Mutating a minibinder against an RH1 domain-containing protein

The target is an RH1 domain-containing protein: MSERVSGLANSIYREFERLIGKYDEDVVKELMPLVVAVLENLDSVFAENQEHEVELELLKEDNEQLITQYEREKALRKHAEEAASRDAPIRRQVIVSAHLYRAEQHVAESVASVQSVYGG

The starting binder, our first reference, is: PSDEELIERLMAIREVLDIIQEKLLEMAKRVIRSGKPGGDEEEFMDIVETIGGPLMELMSLVEDEIERIRERMEERREERRERRERRERR

This is the structural model for those sequences.
Amino acid sequence: MSERVSGLANSIYREFERLIGKYDEDVVKELMPLVVAVLENLDSVFAENQEHEVELELLKEDNEQLITQYEREKALRKHAEEAASRDAPIRRQVIVSAHLYRAEQHVAESVASVQSVYGG
Amino acid sequence: PSDEELIERLMAIREVLDIIQEKLLEMAKRVIRSGKPGGDEEEFMDIVETIGGPLMELMSLVEDEIERIRERMEERREERRERRERRERR
Repeated sequence: MSERVSGLANSIYREFERLIGKYDEDVVKELMPLVVAVLENLDSVFAENQEHEVELELLKEDNEQLITQYEREKALRKHAEEAASRDAPIRRQVIVSAHLYRAEQHVAESVASVQSVYGG
Repeated sequence: PSDEELIERLMAIREVLDIIQEKLLEMAKRVIRSGKPGGDEEEFMDIVETIGGPLMELMSLVEDEIERIRERMEERREERRERRERRERR
């Protein structure tokens, strides 16, 4: 795109030189500044838009990848919960009770310790 | 810059291109009217038409870019609408 704009710019400038050489510079005097302004602003807008498109496409791809990972984790969690419910109601009761008791003791002590000491 | 700002700048460029085309025609009329010896009206019109080609291509590039940005804006609106409809449908 920038290469194409440069080619068009060169074509226009060459013809302006022909007009000045053959007729005189008054012929292009009003046009030249307007053409330069158009070309400079167009090149700037194209560059900004292309950078914007690339960035949005990369973010879109990242977002789609994260959504896919999230849905996969959600499905695996649901499957694991269904399997656990089927297989061990009595064992689960015993294990859960022991785990909760230990977790309550450990969390209370750990939170107090971590809150008083900053680990970076 | 926002997509709206980019479109505004492209629309402004389009307006300047229209002015350039109008001034090119005014210039052509002035040169033909003065009729200098050795300056052929046909040769001058050939030069003006040769400039007209690249100017038309520049106009086409501006219009294509405006459309590209508008399509991007509409795509984002459709994605928002689809998310909204999924939440409401349950």

Every structure and effect described here is computed, not measured.

The binder's Leu24, in its first helix, grazes target Leu31. What does L24M do to predicted affinity? Nothing discernible. Methionine, similarly greasy, makes the same marginal contact, and the reference stands.

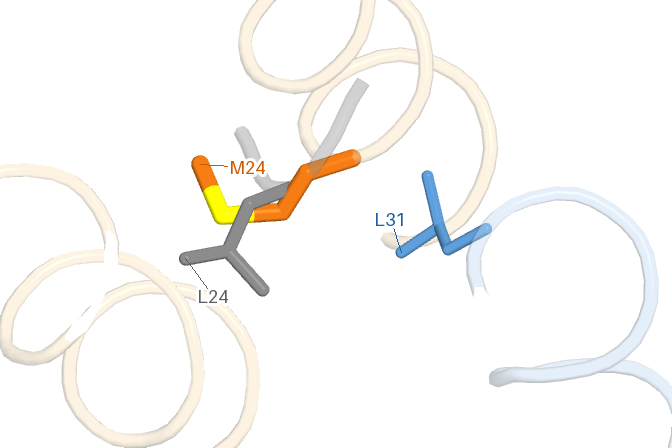
L24M beside target Leu31, with the old side chain gray, the new one orange and target residues blue. In every panel, a dashed line is a polar contact in that particular model; some don't hold up in repeat predictions, and the text doesn't count them.

In the binder's second helix, Ile47 rests on target Leu19. Does I47M help or harm modelled binding? Neither, really. Methionine also reaches target Arg18, Lys22 and Tyr23, but touching more residues earns it no place in the reference.

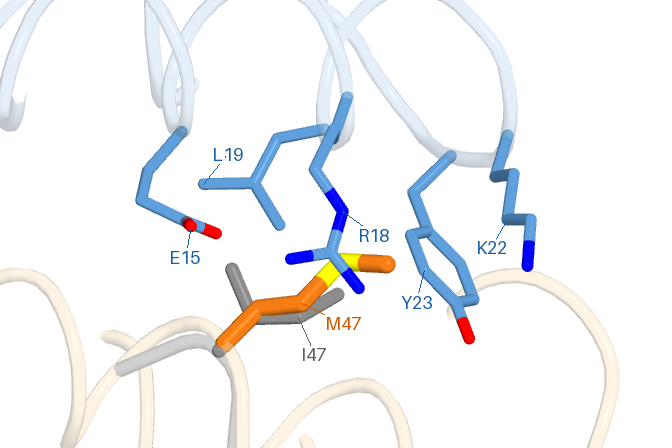
I47M with target Glu15, Arg18, Leu19, Lys22 and Tyr23.

Farther along that helix, Ile69 lies against target Asn49. Does I69L make a better predicted binder? No, it is about the same. Leucine only brushes Asn49, while binder Arg68 gains a salt bridge to target Glu53. We keep isoleucine.

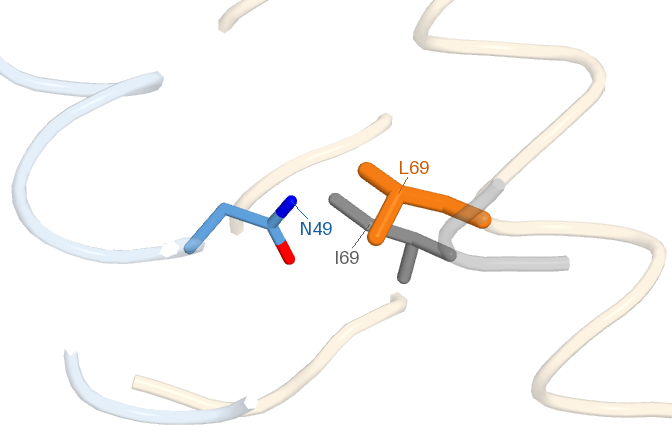
I69L beside target Asn49.

The binder's Thr50 sits against target Glu15. Is T50N tolerated without loss of predicted affinity? Yes, and it even improves. Asparagine keeps that contact, while binder Glu43 gains a salt bridge to target Arg18 and binder Ile47 settles against the same arginine. The benefit may therefore come through the neighbors. This mutant becomes the reference.

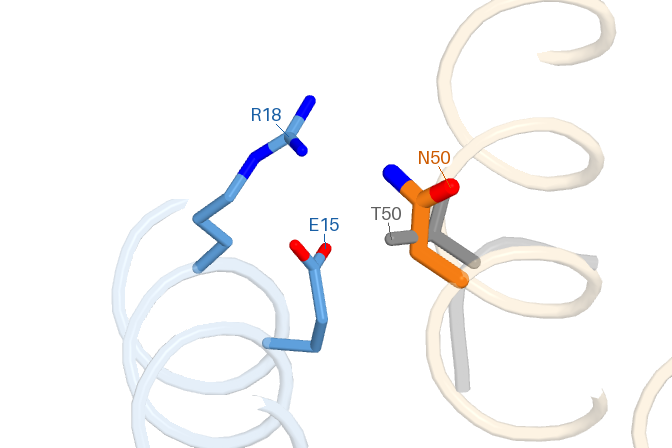
T50N with target Glu15 and Arg18.

Binder Arg9 bonds to target Ser44 and Glu48 and lies on Val45, while binder Glu43 pairs with target Arg18 and Lys22. Binder Pro54 touches target Leu8 and Ile12, which binder Leu55 also skims. Does R9F/E43L/P54I/L55A lose predicted affinity? Yes, and it is dropped. Phe9 and Leu43 keep some packing but cannot form salt bridges, Ile54 adds target Ser11, and Ala55 makes no lasting contact. Lost polar bonds may contribute, though no mutation can be singled out.

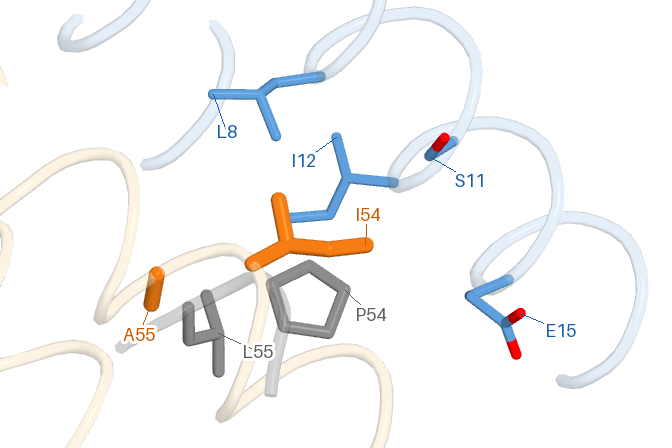
P54I/L55A with target Leu8, Ser11, Ile12 and Glu15.

The binder's Leu61 leans on target Arg4. Could L61I cost some modelled grip? No, the grip stays much as before. Isoleucine additionally meets target Phe46, to no clear benefit, so the reference is unchanged.

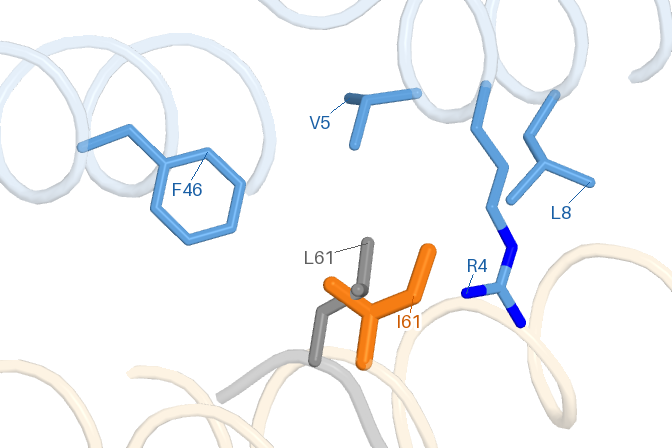
L61I with target Arg4, Val5, Leu8 and Phe46.

Back in the first helix, Ile20 nestles against target Leu34 and Val35. How does I20R affect predicted affinity? It decreases. Arginine retains Leu34 but loses Val35, and binder Val16 and Lys23 come away from Leu34. A charged side chain probably fits poorly on this hydrophobic stretch, so isoleucine stays.

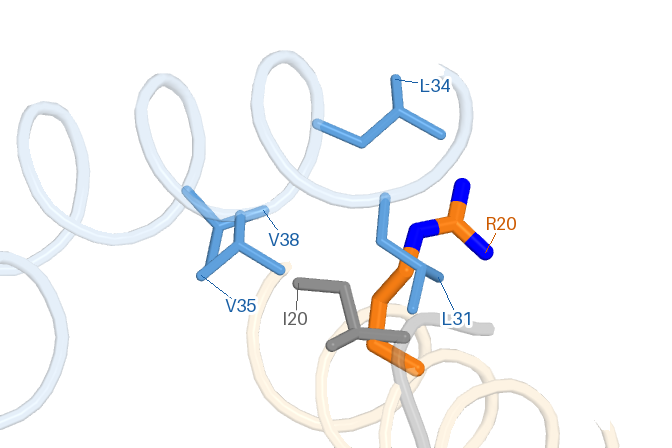
I20R with target Leu31, Leu34, Val35 and Val38.

Besides Ile20 on that stretch, the reference has Leu55 skimming target Ile12, Leu61 on target Arg4, and Glu65 touching target Phe46 and hydrogen-bonding to Asn49. Does I20R/L55I/L61R/E65Q help or harm predicted binding? It harms it greatly, and the mutant is discarded. No reliable pose emerges, so its contacts cannot be read. I20R presumably contributes, and Arg61 might be repelled by target Arg4, but that is conjecture.

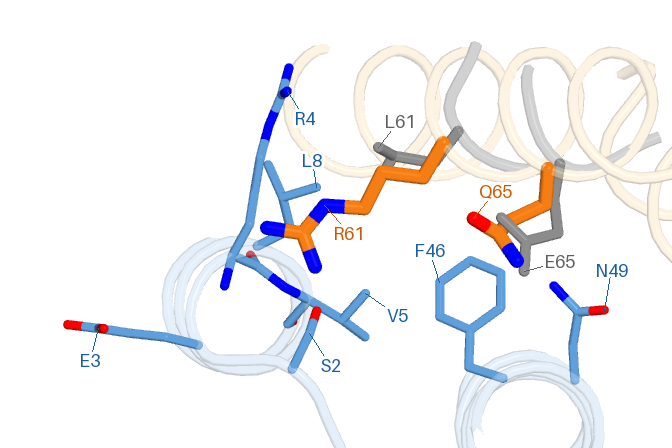
L61R/E65Q laid onto the earlier design's pose, near target Arg4, Val5, Leu8, Phe46 and Asn49.

Phe44, in the binder's second helix, covers target Leu19 and Tyr23. Does F44I improve the binder's predicted hold? No, it makes little difference. Isoleucine has no stable target contact, but binder Ile20 and Leu24 gain packing, which may compensate. The reference keeps phenylalanine.

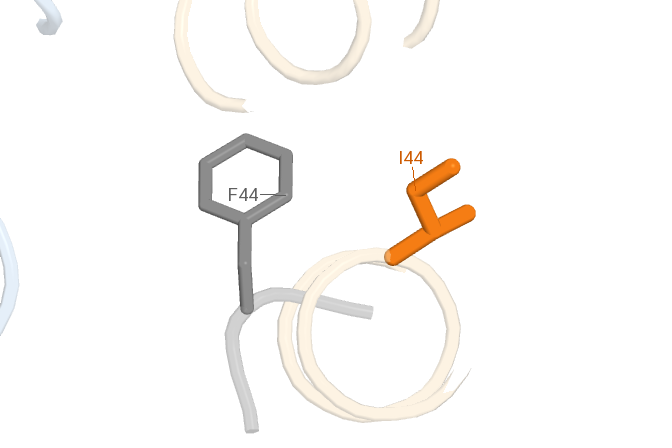
F44I, with the old binder laid onto the new pose and no target residue near enough to draw.

The binder's Leu58 bridges target Leu8 and Leu39. Is L58I tolerated in the prediction? Yes, with affinity essentially unchanged. Isoleucine keeps only Leu8, suggesting that the Leu39 contact is dispensable. The mutation is not adopted.

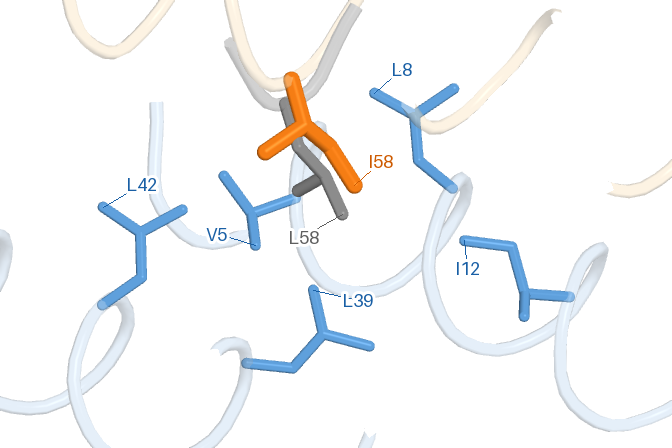
L58I with target Val5, Leu8, Ile12, Leu39 and Leu42.

At the binder's tip, Pro1 touches target Glu48, and its backbone hydrogen-bonds to His52. Does P1N lose predicted affinity? No, affinity is preserved. Asparagine hydrogen-bonds to Glu48 and retains the backbone bond, apparently an even trade, so proline remains.

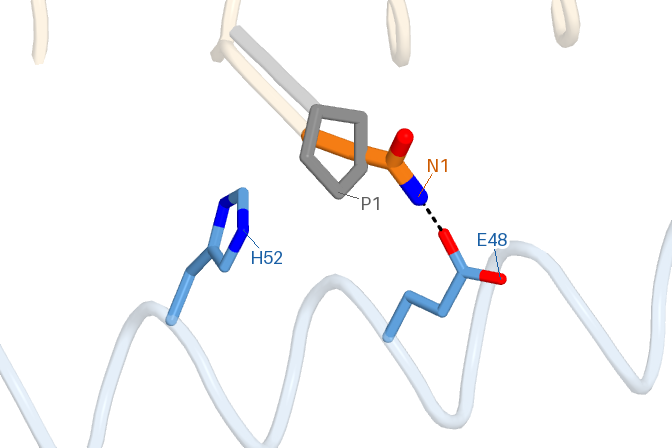
P1N with target Glu48 and His52.

Binder Asp3 hydrogen-bonds to target His52, and binder Lys23 pairs with target Glu30 while lying on Leu31 and Leu34. The backbone of binder Asp40 bonds to target Tyr23, and binder Ile47 spans target Glu15, Arg18 and Leu19. Could D3A/K23R/D40F/I47V cost some predicted grip? Yes, it loosens, and the mutant is set aside. Ala3 lets go of His52, Arg23 keeps only Leu31, Phe40 packs against Tyr23 without the bond, and Val47 keeps only Leu19. These losses may add up, but their shares are unknown.

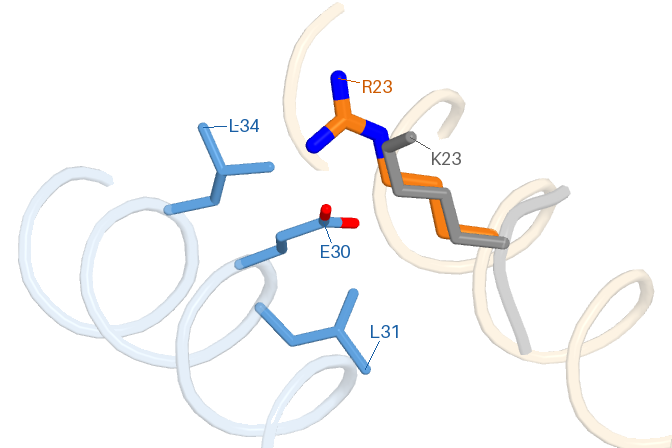
K23R with target Glu30, Leu31 and Leu34.

What does K23H alone do to predicted affinity, given that lysine's contacts with target Glu30, Leu31 and Leu34? Nothing discernible. Histidine keeps only Leu31, just as arginine did, so losing the Glu30 salt bridge seems insufficient to explain the previous result. Lysine stays.

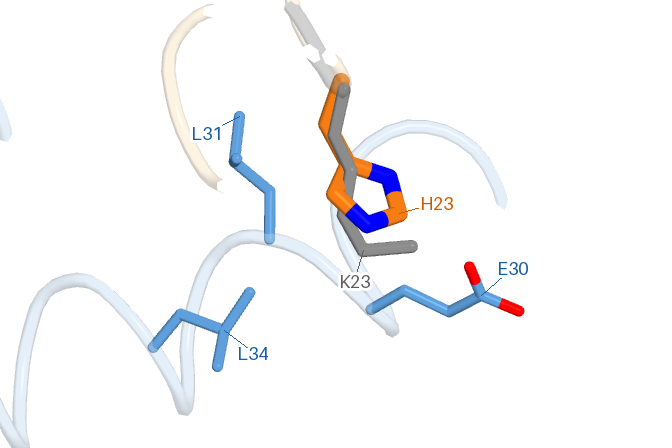
K23H with target Glu30, Leu31 and Leu34, the old binder laid onto the new pose.

Binder Ser2 grazes target His52, and binder Glu42 has no regular partner on the target. Binder Pro54 touches target Leu8 and Ile12, and binder Leu61 meets target Arg4. Does S2R/E42R/P54S/L61I help or harm modelled binding? It helps, giving a new reference. Arg2 forms salt bridges with target Glu48 and Glu55 and rests on His52. Arg42 stays clear of the target, Ser54 keeps Ile12, and Ile61 adds target Val5 and Phe46. The new charge pairs are a plausible cause, as is removing a proline from a helix. Neither is isolated, and L61I alone changed little.

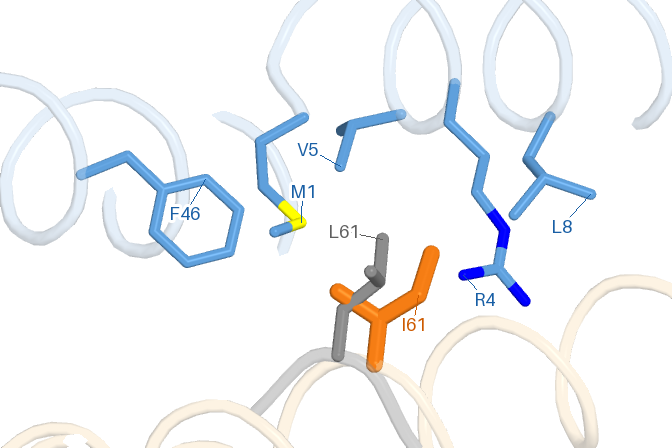
L61I with target Met1, Arg4, Val5, Leu8 and Phe46.

Binder Phe44 still covers target Leu19 and Tyr23. Does F44L make a better predicted binder? No, it is no different. Leucine hardly reaches either, while binder Met27 and Val31 pick them up. As with isoleucine, other contacts seem to compensate. The reference holds.

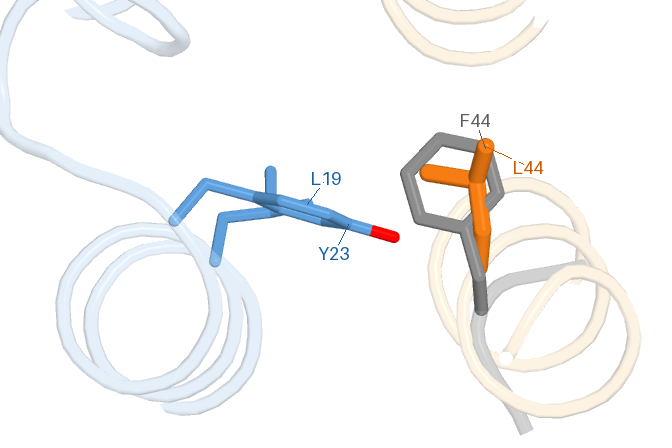
F44L with target Leu19 and Tyr23.

Binder Arg9 engages target Ser44, Val45 and Glu48, and binder Ile13 lies on target Asn41 and Leu42. Binder Leu24 now packs against target Leu31, and binder Glu43 pairs with target Arg18 and Lys22. Is R9N/I13R/L24E/E43D tolerated without loss of predicted affinity? Yes, with no real change, and it is not carried forward. Asn9 keeps only Val45 and Asp43 only Lys22, while Arg13 and Glu24 preserve the old packing, perhaps through their nonpolar stems. Arg9's polar bonds thus look dispensable, at least in this combination.

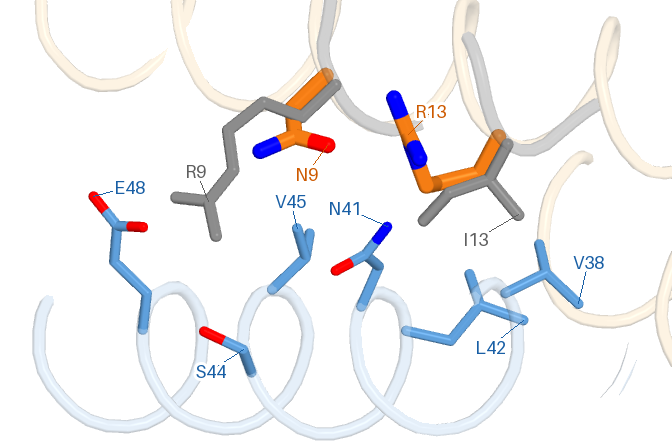
R9N/I13R with target Val38, Asn41, Leu42, Ser44, Val45 and Glu48.

In the first helix, binder Val16 touches target Leu34 and Val38. Does V16T lose predicted affinity? No, it is maintained. Threonine, polar but shaped like valine, keeps Val38 and gives up Leu34. The reference retains valine.

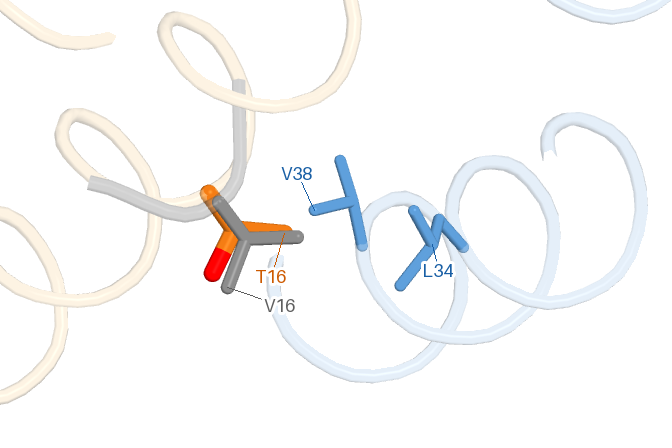
V16T with target Leu34 and Val38.

The best design overall carries S2R/E42R/T50N/P54S/L61I and is predicted to bind better than the start, with a confidently modelled interface: PRDEELIERLMAIREVLDIIQEKLLEMAKRVIRSGKPGGDEREFMDIVENIGGSLMELMSIVEDEIERIRERMEERREERRERRERRERR

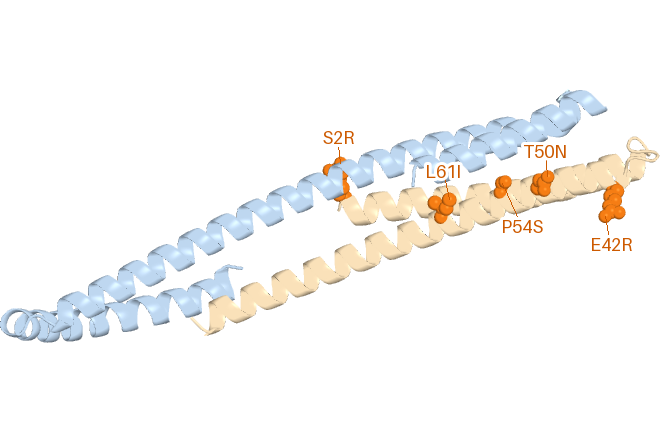
The final complex, with the target pale blue, the binder pale orange and the changed side chains as orange spheres.

What does this target want? The predictions favor two helices presenting mostly hydrophobic side chains. On the first, binder Leu10, Val16, Leu17 and Ile20 cover target Leu34, Val35, Val38 and Val45. On the second, binder Ile47, Ile51, Leu58, Ile61 and Val62 meet target Leu8, Phe16, Leu19, Leu42 and Phe46. Several of these positions are never varied, so their importance is inferred from contacts.

Around that core, the predictions favor asparagine at binder position 50, beside target Glu15, and an acidic residue at 43, facing target Arg18 and Lys22. They also favor Arg2, near target Glu48 and Glu55, though only as tested together with Arg42, Ser54 and Ile61. Conservative hydrophobic swaps at binder positions 24, 44, 47, 58, 61 and 69 make little difference on their own. The predictions argue against arginine at position 20, and suggest caution about giving up several polar bonds in favor of nonpolar side chains.